# Designing a minibinder against a TonB C-terminal domain protein

The target was a TonB C-terminal domain-containing protein from Lysobacter, and the sequence used may cover only one of its domains. The site was a surface of beta strands and neighboring loops.

Target sequence: MPKLYPLHSRPLLALAAALALTASLAACQKQAGEPVIRSTEPVALDTPPPAYPMELGCEDVGGQVVLSVTIGVEGKPTVIRMVRSSKVQQLDDAAVAAVRGWTFRAATRDGKPVPVPIQVPVTFTPPQVRPESCFAYDEEKKNKL

The starting minibinder, 63 residues long: QEEQYQTYKNKFGEVEITPMLPGEGTREEIEEQLKIYEKLLKEFPNDEDLKKKVEYLKRILKQ

The two are predicted to dock like this:
Amino acid sequence: MPKLYPLHSRPLLALAAALALTASLAACQKQAGEPVIRSTEPVALDTPPPAYPMELGCEDVGGQVVLSVTIGVEGKPTVIRMVRSSKVQQLDDAAVAAVRGWTFRAATRDGKPVPVPIQVPVTFTPPQVRPESCFAYDEEKKNKL
Amino acid sequence: QEEQYQTYKNKFGEVEITPMLPGEGTREEIEEQLKIYEKLLKEFPNDEDLKKKVEYLKRILKQ
């Protein structure tokens, strides 16, 4: 045990003990110069919601679109694929259009930006109370444009 | 300081962003995953996690 150490001991510090302790602590505490982190996930920076097509909202039409999106090394969608259609082309198109404009902080592996696939379910729920803009839509529909 | 995927709602819809686990999705999605991981494995050739993912995805696509 260290208490076998000469208690009067300041001299030994001058030589090896202090240096050895310092080196050991630095090495152990640094844990091999962590960075450490093997990987980080992407972080959403600006993901504005899809525009709800007004005609569909006025017709009480909703649905879910599921997209697969590859977030590239610059934090932008590079591949967008339809995993599940809402069966309503305008909703599918609105979801894709929104995702194209999204930005992220890229995922990293060993500190290097890497592409990563994510899944994006987009649910379109019609508003419970029809917006006032639907009145203009109703009038145009009656005129059979 | 947490750097995670996020979810949010807007007034007309709900969006949830989640990781895609290896082997999830349609066959086309699995093929895209494989392309990504194969490219990464070229950049990180000693990464055992990438090796396992690539081997797993290749096995699934053979079925």

Each step applied one or more swaps to the best design so far. All structures were modelled, and every verdict on binding was a prediction from them, not a measurement.

## 1. F12Y, T18W, M20T and L50Y

The swaps fell at binder loop residues F12 and M20, T18 in the second strand and L50 in the second helix. The starting design could not be placed reliably on the target, so their contacts were unknown.

Relative to the start, these swaps made a far better predicted binder, which became the best design so far. W18 lay against target V66, Q119 and P121 and formed a backbone hydrogen bond with Q119. T20 hydrogen-bonded to the backbone of target P117 and I118, Y50 rested on target R109, and Y12 found no consistent partner. Pairing with an exposed target strand probably anchored the binder, though no single swap could be credited.

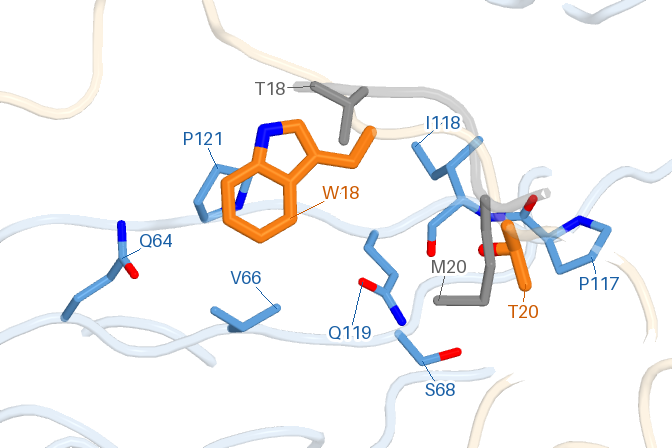
M20T and T18W near target V66, P117, I118, Q119 and P121, with old side chains gray, new ones orange and target residues blue. The close-ups each come from a single predicted structure, whose polar contacts are dashed; the text follows the consensus of the predictions, so the two can differ.

## 2. E28D and Y37P

In the binder's first helix, E28 had leaned on target R81, while Y37 had only grazed target P117.

The variant was compared with the best design so far, and its predicted binding was far worse. It had no reliable placement and was dropped. Aspartate has less reach than glutamate, and proline breaks a helix's hydrogen bonding, so either could have been responsible.

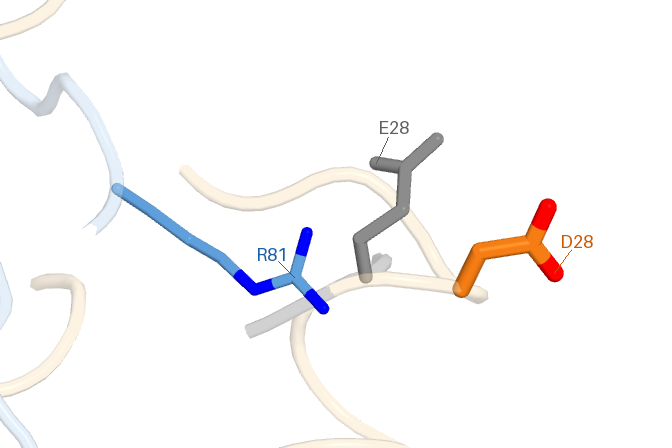
E28D beside target R81, overlaid on the earlier design's pose.

## 3. Y8I and E29S

Y8, in the binder's first strand, had hydrogen-bonded to the backbone of target T47 and touched P49, P50, W102 and V122. E29, in the first helix, had brushed target S68, R81 and V83.

This pair pushed predicted binding upward, and both swaps were kept. I8 met target A44, while S29 made the same faint contacts as E29. The binder repositioned: its Y12 reached target P49, T20 bonded to the backbone of target Q119, and T26 met target V83, while Y5 lost target Y52, P127 and P131. The gain may have come from this overall fit, since position 8 itself gave up contacts.

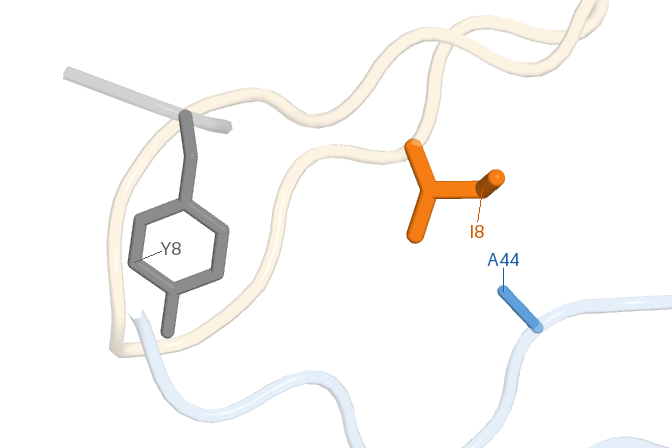
Y8I beside target A44, with the old binder overlaid on the new pose.

## 4. I17V, T20I, E43M and D47H

Binder I17, in the second strand, had nestled against target F104 and I118, and T20 had bonded to the target backbone from P117 to Q119. Binder E43, in the first helix, had formed a salt bridge with target K112, as had loop residue D47 with target R38 and R109.

These swaps made a far poorer predicted binder than the best design so far and were discarded. No dependable complex emerged. A shorter hydrophobic side chain, a missing hydroxyl and the loss of acidic partners for a basic patch were all plausible causes.

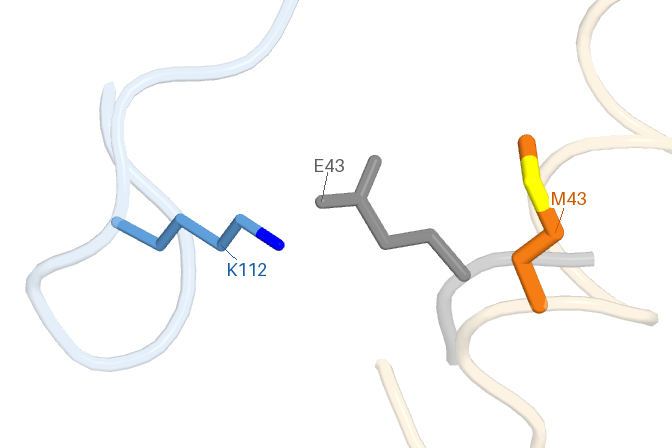
E43M beside target K112, overlaid on the earlier design's pose.

## 5. Y12T and W18S

Binder Y12 had hydrogen-bonded to target D46 and lain along T47, P48 and P49. Binder W18 had covered target V66, Q119 and P121.

The variant's predicted binding was judged far worse, and it was set aside. In an altered pose, T12 only skimmed target T123, and S18 kept the backbone bond to target Q119 but lost the ring's packing. This suggested that strand pairing needed support from at least one of the aromatic side chains.

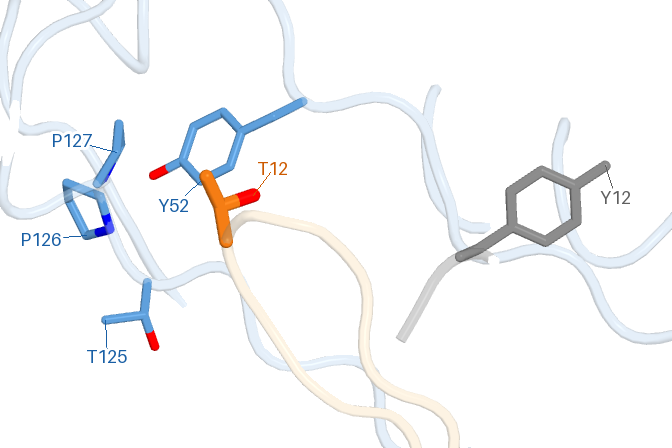
Y12T near target Y52, T125, P126 and P127, with the old binder overlaid on the new pose.

## 6. T26W

T26, in the loop before the binder's first helix, had sat against target V83.

The swap drove predicted binding sharply downward and was not kept. The model no longer settled on a binding position. Tryptophan may have been too bulky here, or the loop may have needed threonine, which often caps the start of a helix.

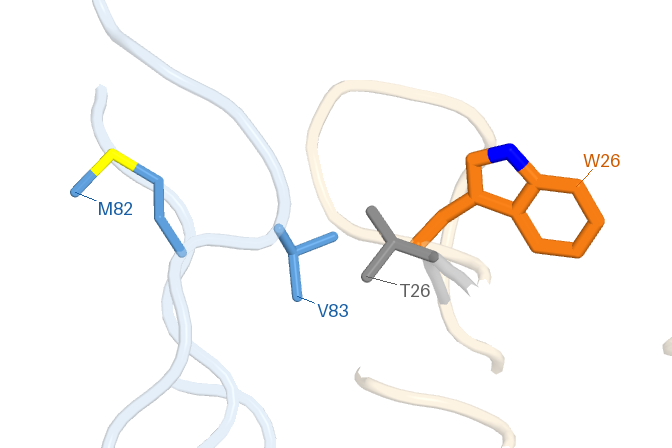
T26W beside target M82 and V83.

## 7. E28R and Y50R

Binder E28 had formed a salt bridge with target R81, and binder Y50 had rested on target R109.

Relative to the best design so far, the arginines gave a far poorer predicted binder, with no trustworthy pose, and were rejected. Each put a positive charge where the target presented an arginine, so repulsion was a likely cause at either position or both.

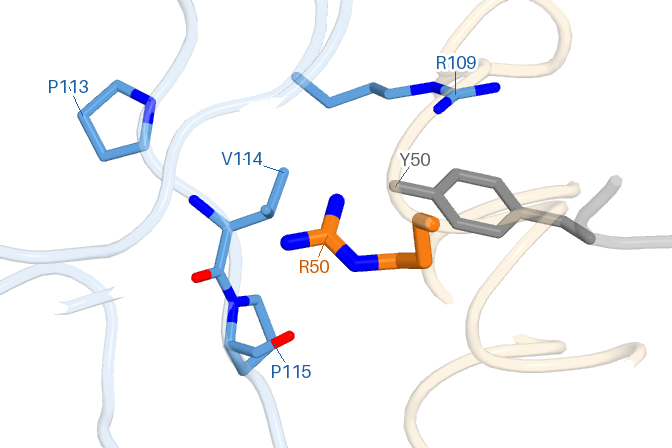
Y50R near target R109, P113, V114 and P115, overlaid on the earlier design's pose.

## 8. Y12H

This swap altered only binder Y12, which had bonded to target D46 and lined T47 to P49.

Predicted binding was judged worse, so tyrosine stayed. H12 held no lasting contact, and as the binder moved, its T20 lost the bond to the backbone of target Q119. Histidine's smaller, more polar ring probably suited this proline-rich stretch less well.

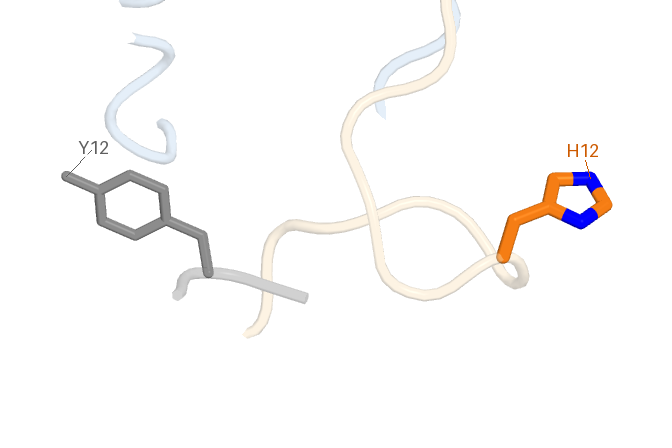
Y12H, with the old binder overlaid on the new pose and no target residue close enough to draw.

## 9. N10P

N10, in the binder's first strand, had hydrogen-bonded to target T47.

The swap pushed predicted binding far downward and was abandoned. In the rearranged complex, P10 touched target P49, but binder Y12 no longer did. Proline cannot donate a hydrogen bond and restricts the backbone, so it may have both removed the link to T47 and distorted the strand.

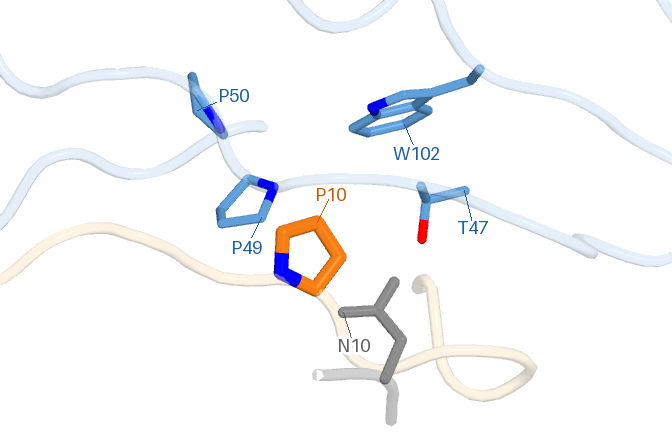
N10P near target T47, P49, P50 and W102, with the old binder overlaid on the new pose.

## 10. Q1E

Q1, at the binder's N-terminus, had made no regular contact with the target.

The swap made a far poorer predicted binder than the best design so far and was not adopted. The binder sat differently, yet E1 had no regular partner either. The contacts did not explain this result.

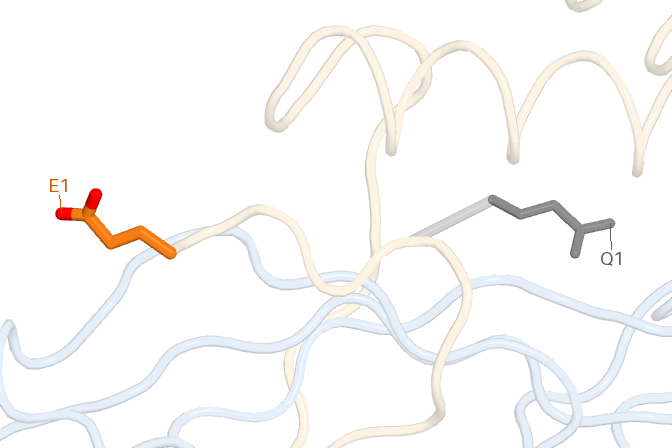
Q1E, with the old binder overlaid on the new pose and no target residue within drawing range.

## 11. E16F and I17E

In the binder's second strand, E16 had touched target P121, and I17 had fitted against target F104 and I118.

The variant was predicted to bind far worse and was dropped. F16 turned to target T47 and W102, while E17 only brushed target Q119. Despite new contacts with target R81 and M82, binder V15 lost target W102, and W18 lost its backbone bond to target Q119. Neighboring strand residues point opposite ways, so reversing their polar and hydrophobic pattern probably upset the pairing.

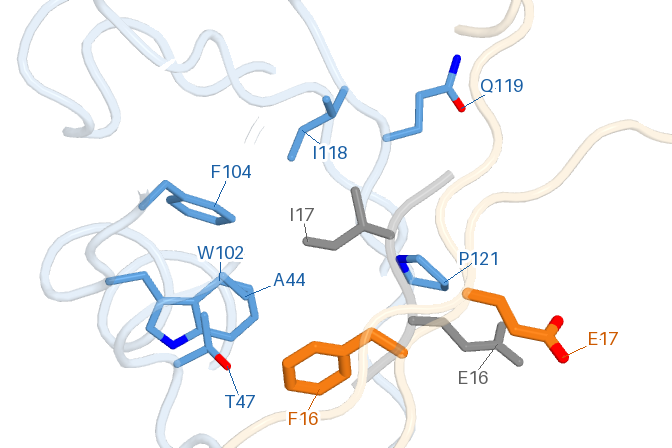
E16F and I17E among target T47, W102, F104, I118, Q119 and P121.

## 12. Q1H, E3I, E28N and S29A

Binder Q1 and E3, in the N-terminal loop, had lacked consistent target partners. Binder E28 had paired with target R81, and S29 had lightly touched target S68, R81 and V83.

Together the swaps sent predicted binding steeply downward, and none was retained. The complex could not be modelled with confidence. Losing the salt bridge was one candidate cause, but step 10 had shown that the N-terminus could matter too.

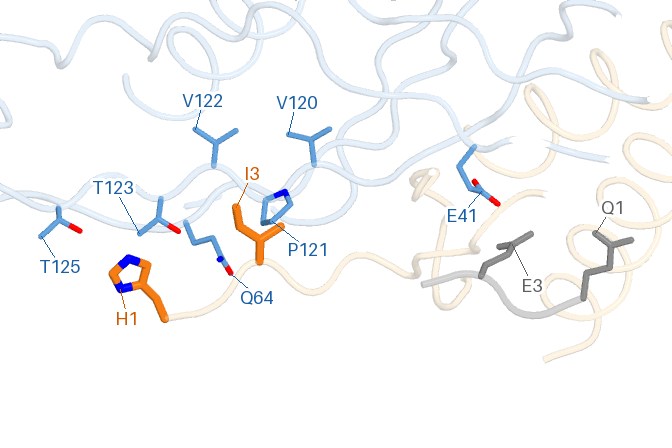
Q1H and E3I near target E41, Q64 and V120 to T123, overlaid on the earlier design's pose.

## 13. E32S and Y50D

E32, in the binder's first helix, had touched target V79 and formed a salt bridge with R81. Binder Y50 had lain against target R109.

Relative to the best design so far, the pair made a far poorer predicted binder and was discarded. S32 still hydrogen-bonded to target R81, and D50 gained a salt bridge with target R109. However, the binder moved, bringing its K53 near the like-charged R109 and loosening the hold of its W18 and T20 on the target strand. The new charge pair apparently could not offset these losses.

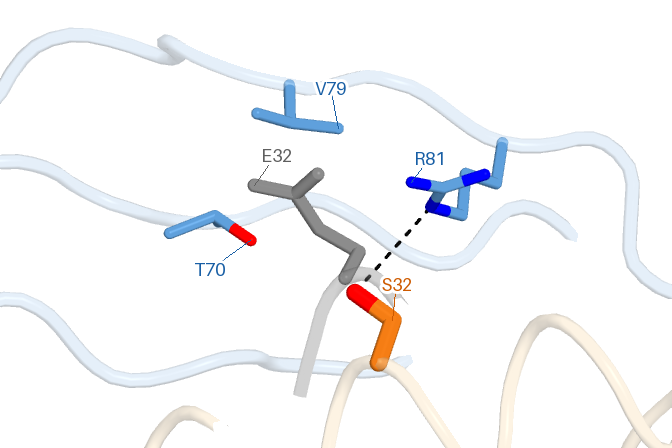
E32S beside target T70, V79 and R81.

## 14. I8Y and E32Y

Binder I8 had contacted target A44, and binder E32 had engaged target V79 and R81.

Predicted binding was judged far worse, with no credible placement, and both swaps were rejected. Tyrosine at position 8 had been compatible with a modelled complex before step 3, which cast suspicion on E32Y and its lost charge, although neither swap was tested alone.

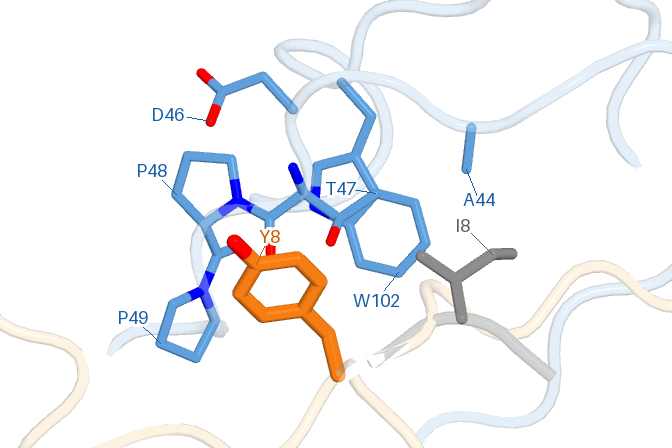
I8Y near target A44, D46 to P49 and W102, overlaid on the earlier design's pose.

## 15. I17S

This swap changed only binder I17, the strand residue that had pressed against target F104 and I118.

It pushed predicted binding far downward, so isoleucine stayed. S17 merely grazed target E41. As the pose changed, binder Y12 lost target P49, V15 lost target W102, and T20 lost its bond to the backbone of target P117. A small polar side chain probably left the hydrophobic patch unfilled and loosened the whole strand.

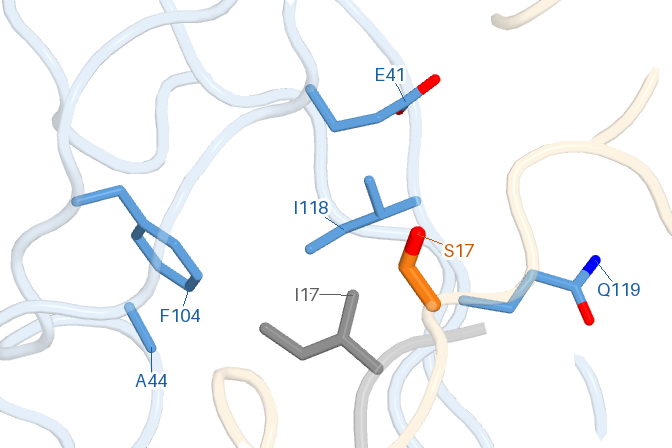
I17S near target E41, A44, F104, I118 and Q119.

## 16. G13N

G13, at the start of the binder's second strand, had lacked any consistent target contact.

The swap made a better predicted binder, which became the best design so far. N13 hydrogen-bonded to the backbone of target P50 and rested against F124. In the adjusted pose, binder Y12 left target P49 for Y52 and P127 and formed a backbone bond with T125, while binder W18 lost its packing against target Q119. Asparagine tolerates many of the backbone angles glycine adopts, so it probably preserved the turn while adding an anchor.

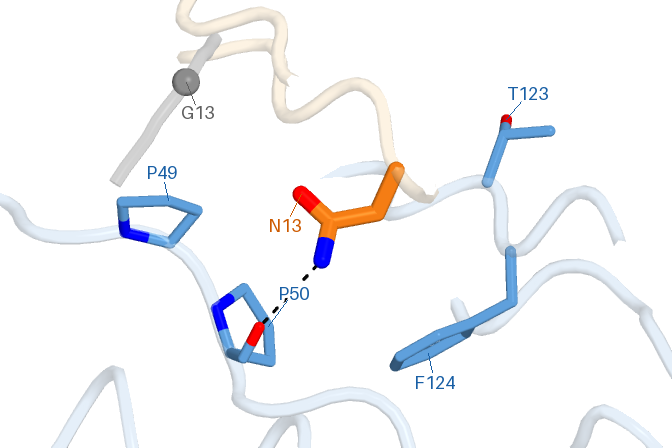
G13N near target P49, P50, T123 and F124, with the old binder overlaid on the new pose.

## 17. E16L and F44M

Binder E16 had touched target P121 and shared a backbone hydrogen bond with it. F44, in the loop after the binder's first helix, had lain against target R109, K112 and V114.

The variant's predicted binding was far worse, and it was set aside. Its position on the target was uncertain. Flexible methionine may have been a poor substitute for a flat ring against long basic side chains, but leucine at position 16 could also have contributed.

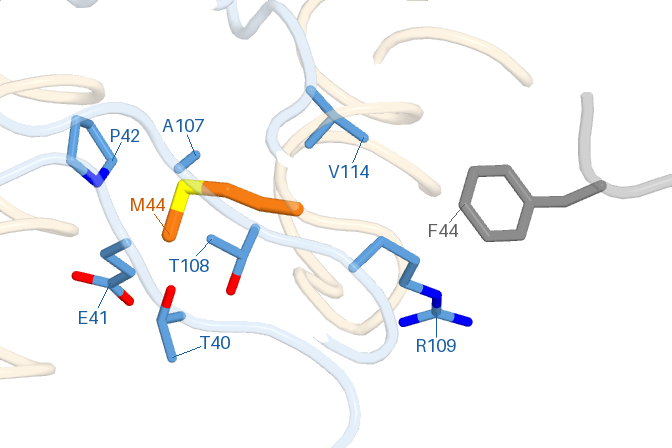
F44M near target T40 to P42, A107 to R109 and V114, overlaid on the earlier design's pose.

## 18. N13P

Binder N13 had bonded to the backbone of target P50 and touched F124.

The swap drove predicted binding sharply downward and was not kept. No reliable complex remained. Because glycine had been tolerated here, losing the side-chain bond seemed an insufficient explanation, and proline's rigid backbone probably disrupted the turn.

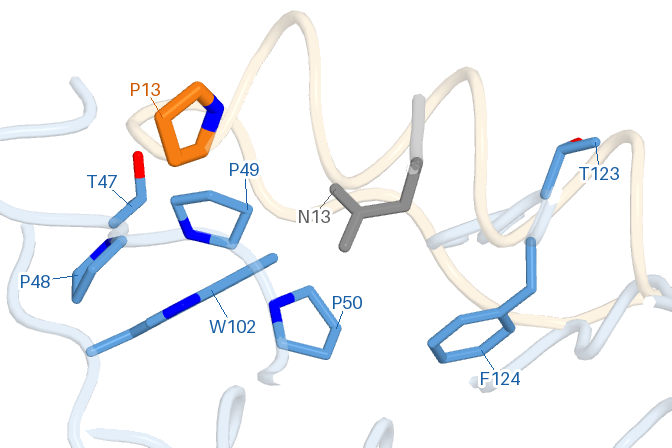
N13P near target P49, P50, W102, T123 and F124, overlaid on the earlier design's pose.

## The best design and what this target wants

The overall best design came from step 16 and carried Y8I, F12Y, G13N, T18W, M20T, E29S and L50Y. It had a confidently modelled interface and far better predicted binding than the start.

Final sequence: QEEQYQTIKNKYNEVEIWPTLPGEGTRESIEEQLKIYEKLLKEFPNDEDYKKKVEYLKRILKQ

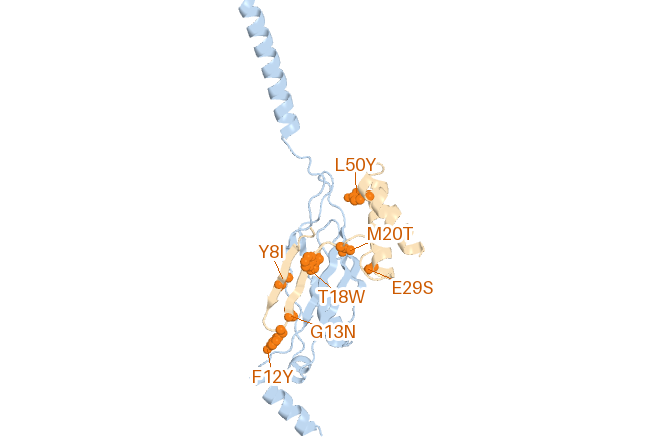
The whole final complex, with the target pale blue, the binder pale orange and side chains that differ from the start as orange spheres.

The predictions favored a binder that paired along target P117 to T125, through the backbones of binder Y12, E14, E16, W18 and T20. Hydrophobic side chains supported this pairing, with binder I8, V15 and I17 covering the target surface around T47, P49, W102 and F104, and W18 lying on target P121. Single swaps gave the clearest support for isoleucine at binder position 17, tyrosine at 12 and asparagine at 13, and favored keeping N10 and T26. Threonine at 20 offered a small polar side chain beside the target backbone.

Around the strand, the predictions favored acidic residues facing basic ones: binder E28 and E32 at target R81, E43 at target K112, and D47 at target R38 and R109. Binder I36 and L40 covered the region of target P115, and aromatic F44 and Y50 lay against target R109. The support for these positions was less direct, since they were changed only in combination or not at all.

The predictions disfavored proline at binder positions 10 and 13, a small polar residue at 17, a bulky one at 26 and, for unexplained reasons, glutamate at 1. With less certainty, they also argued against shrinking the aromatic side chains, removing the acidic ones or placing positive charges opposite the target's arginines.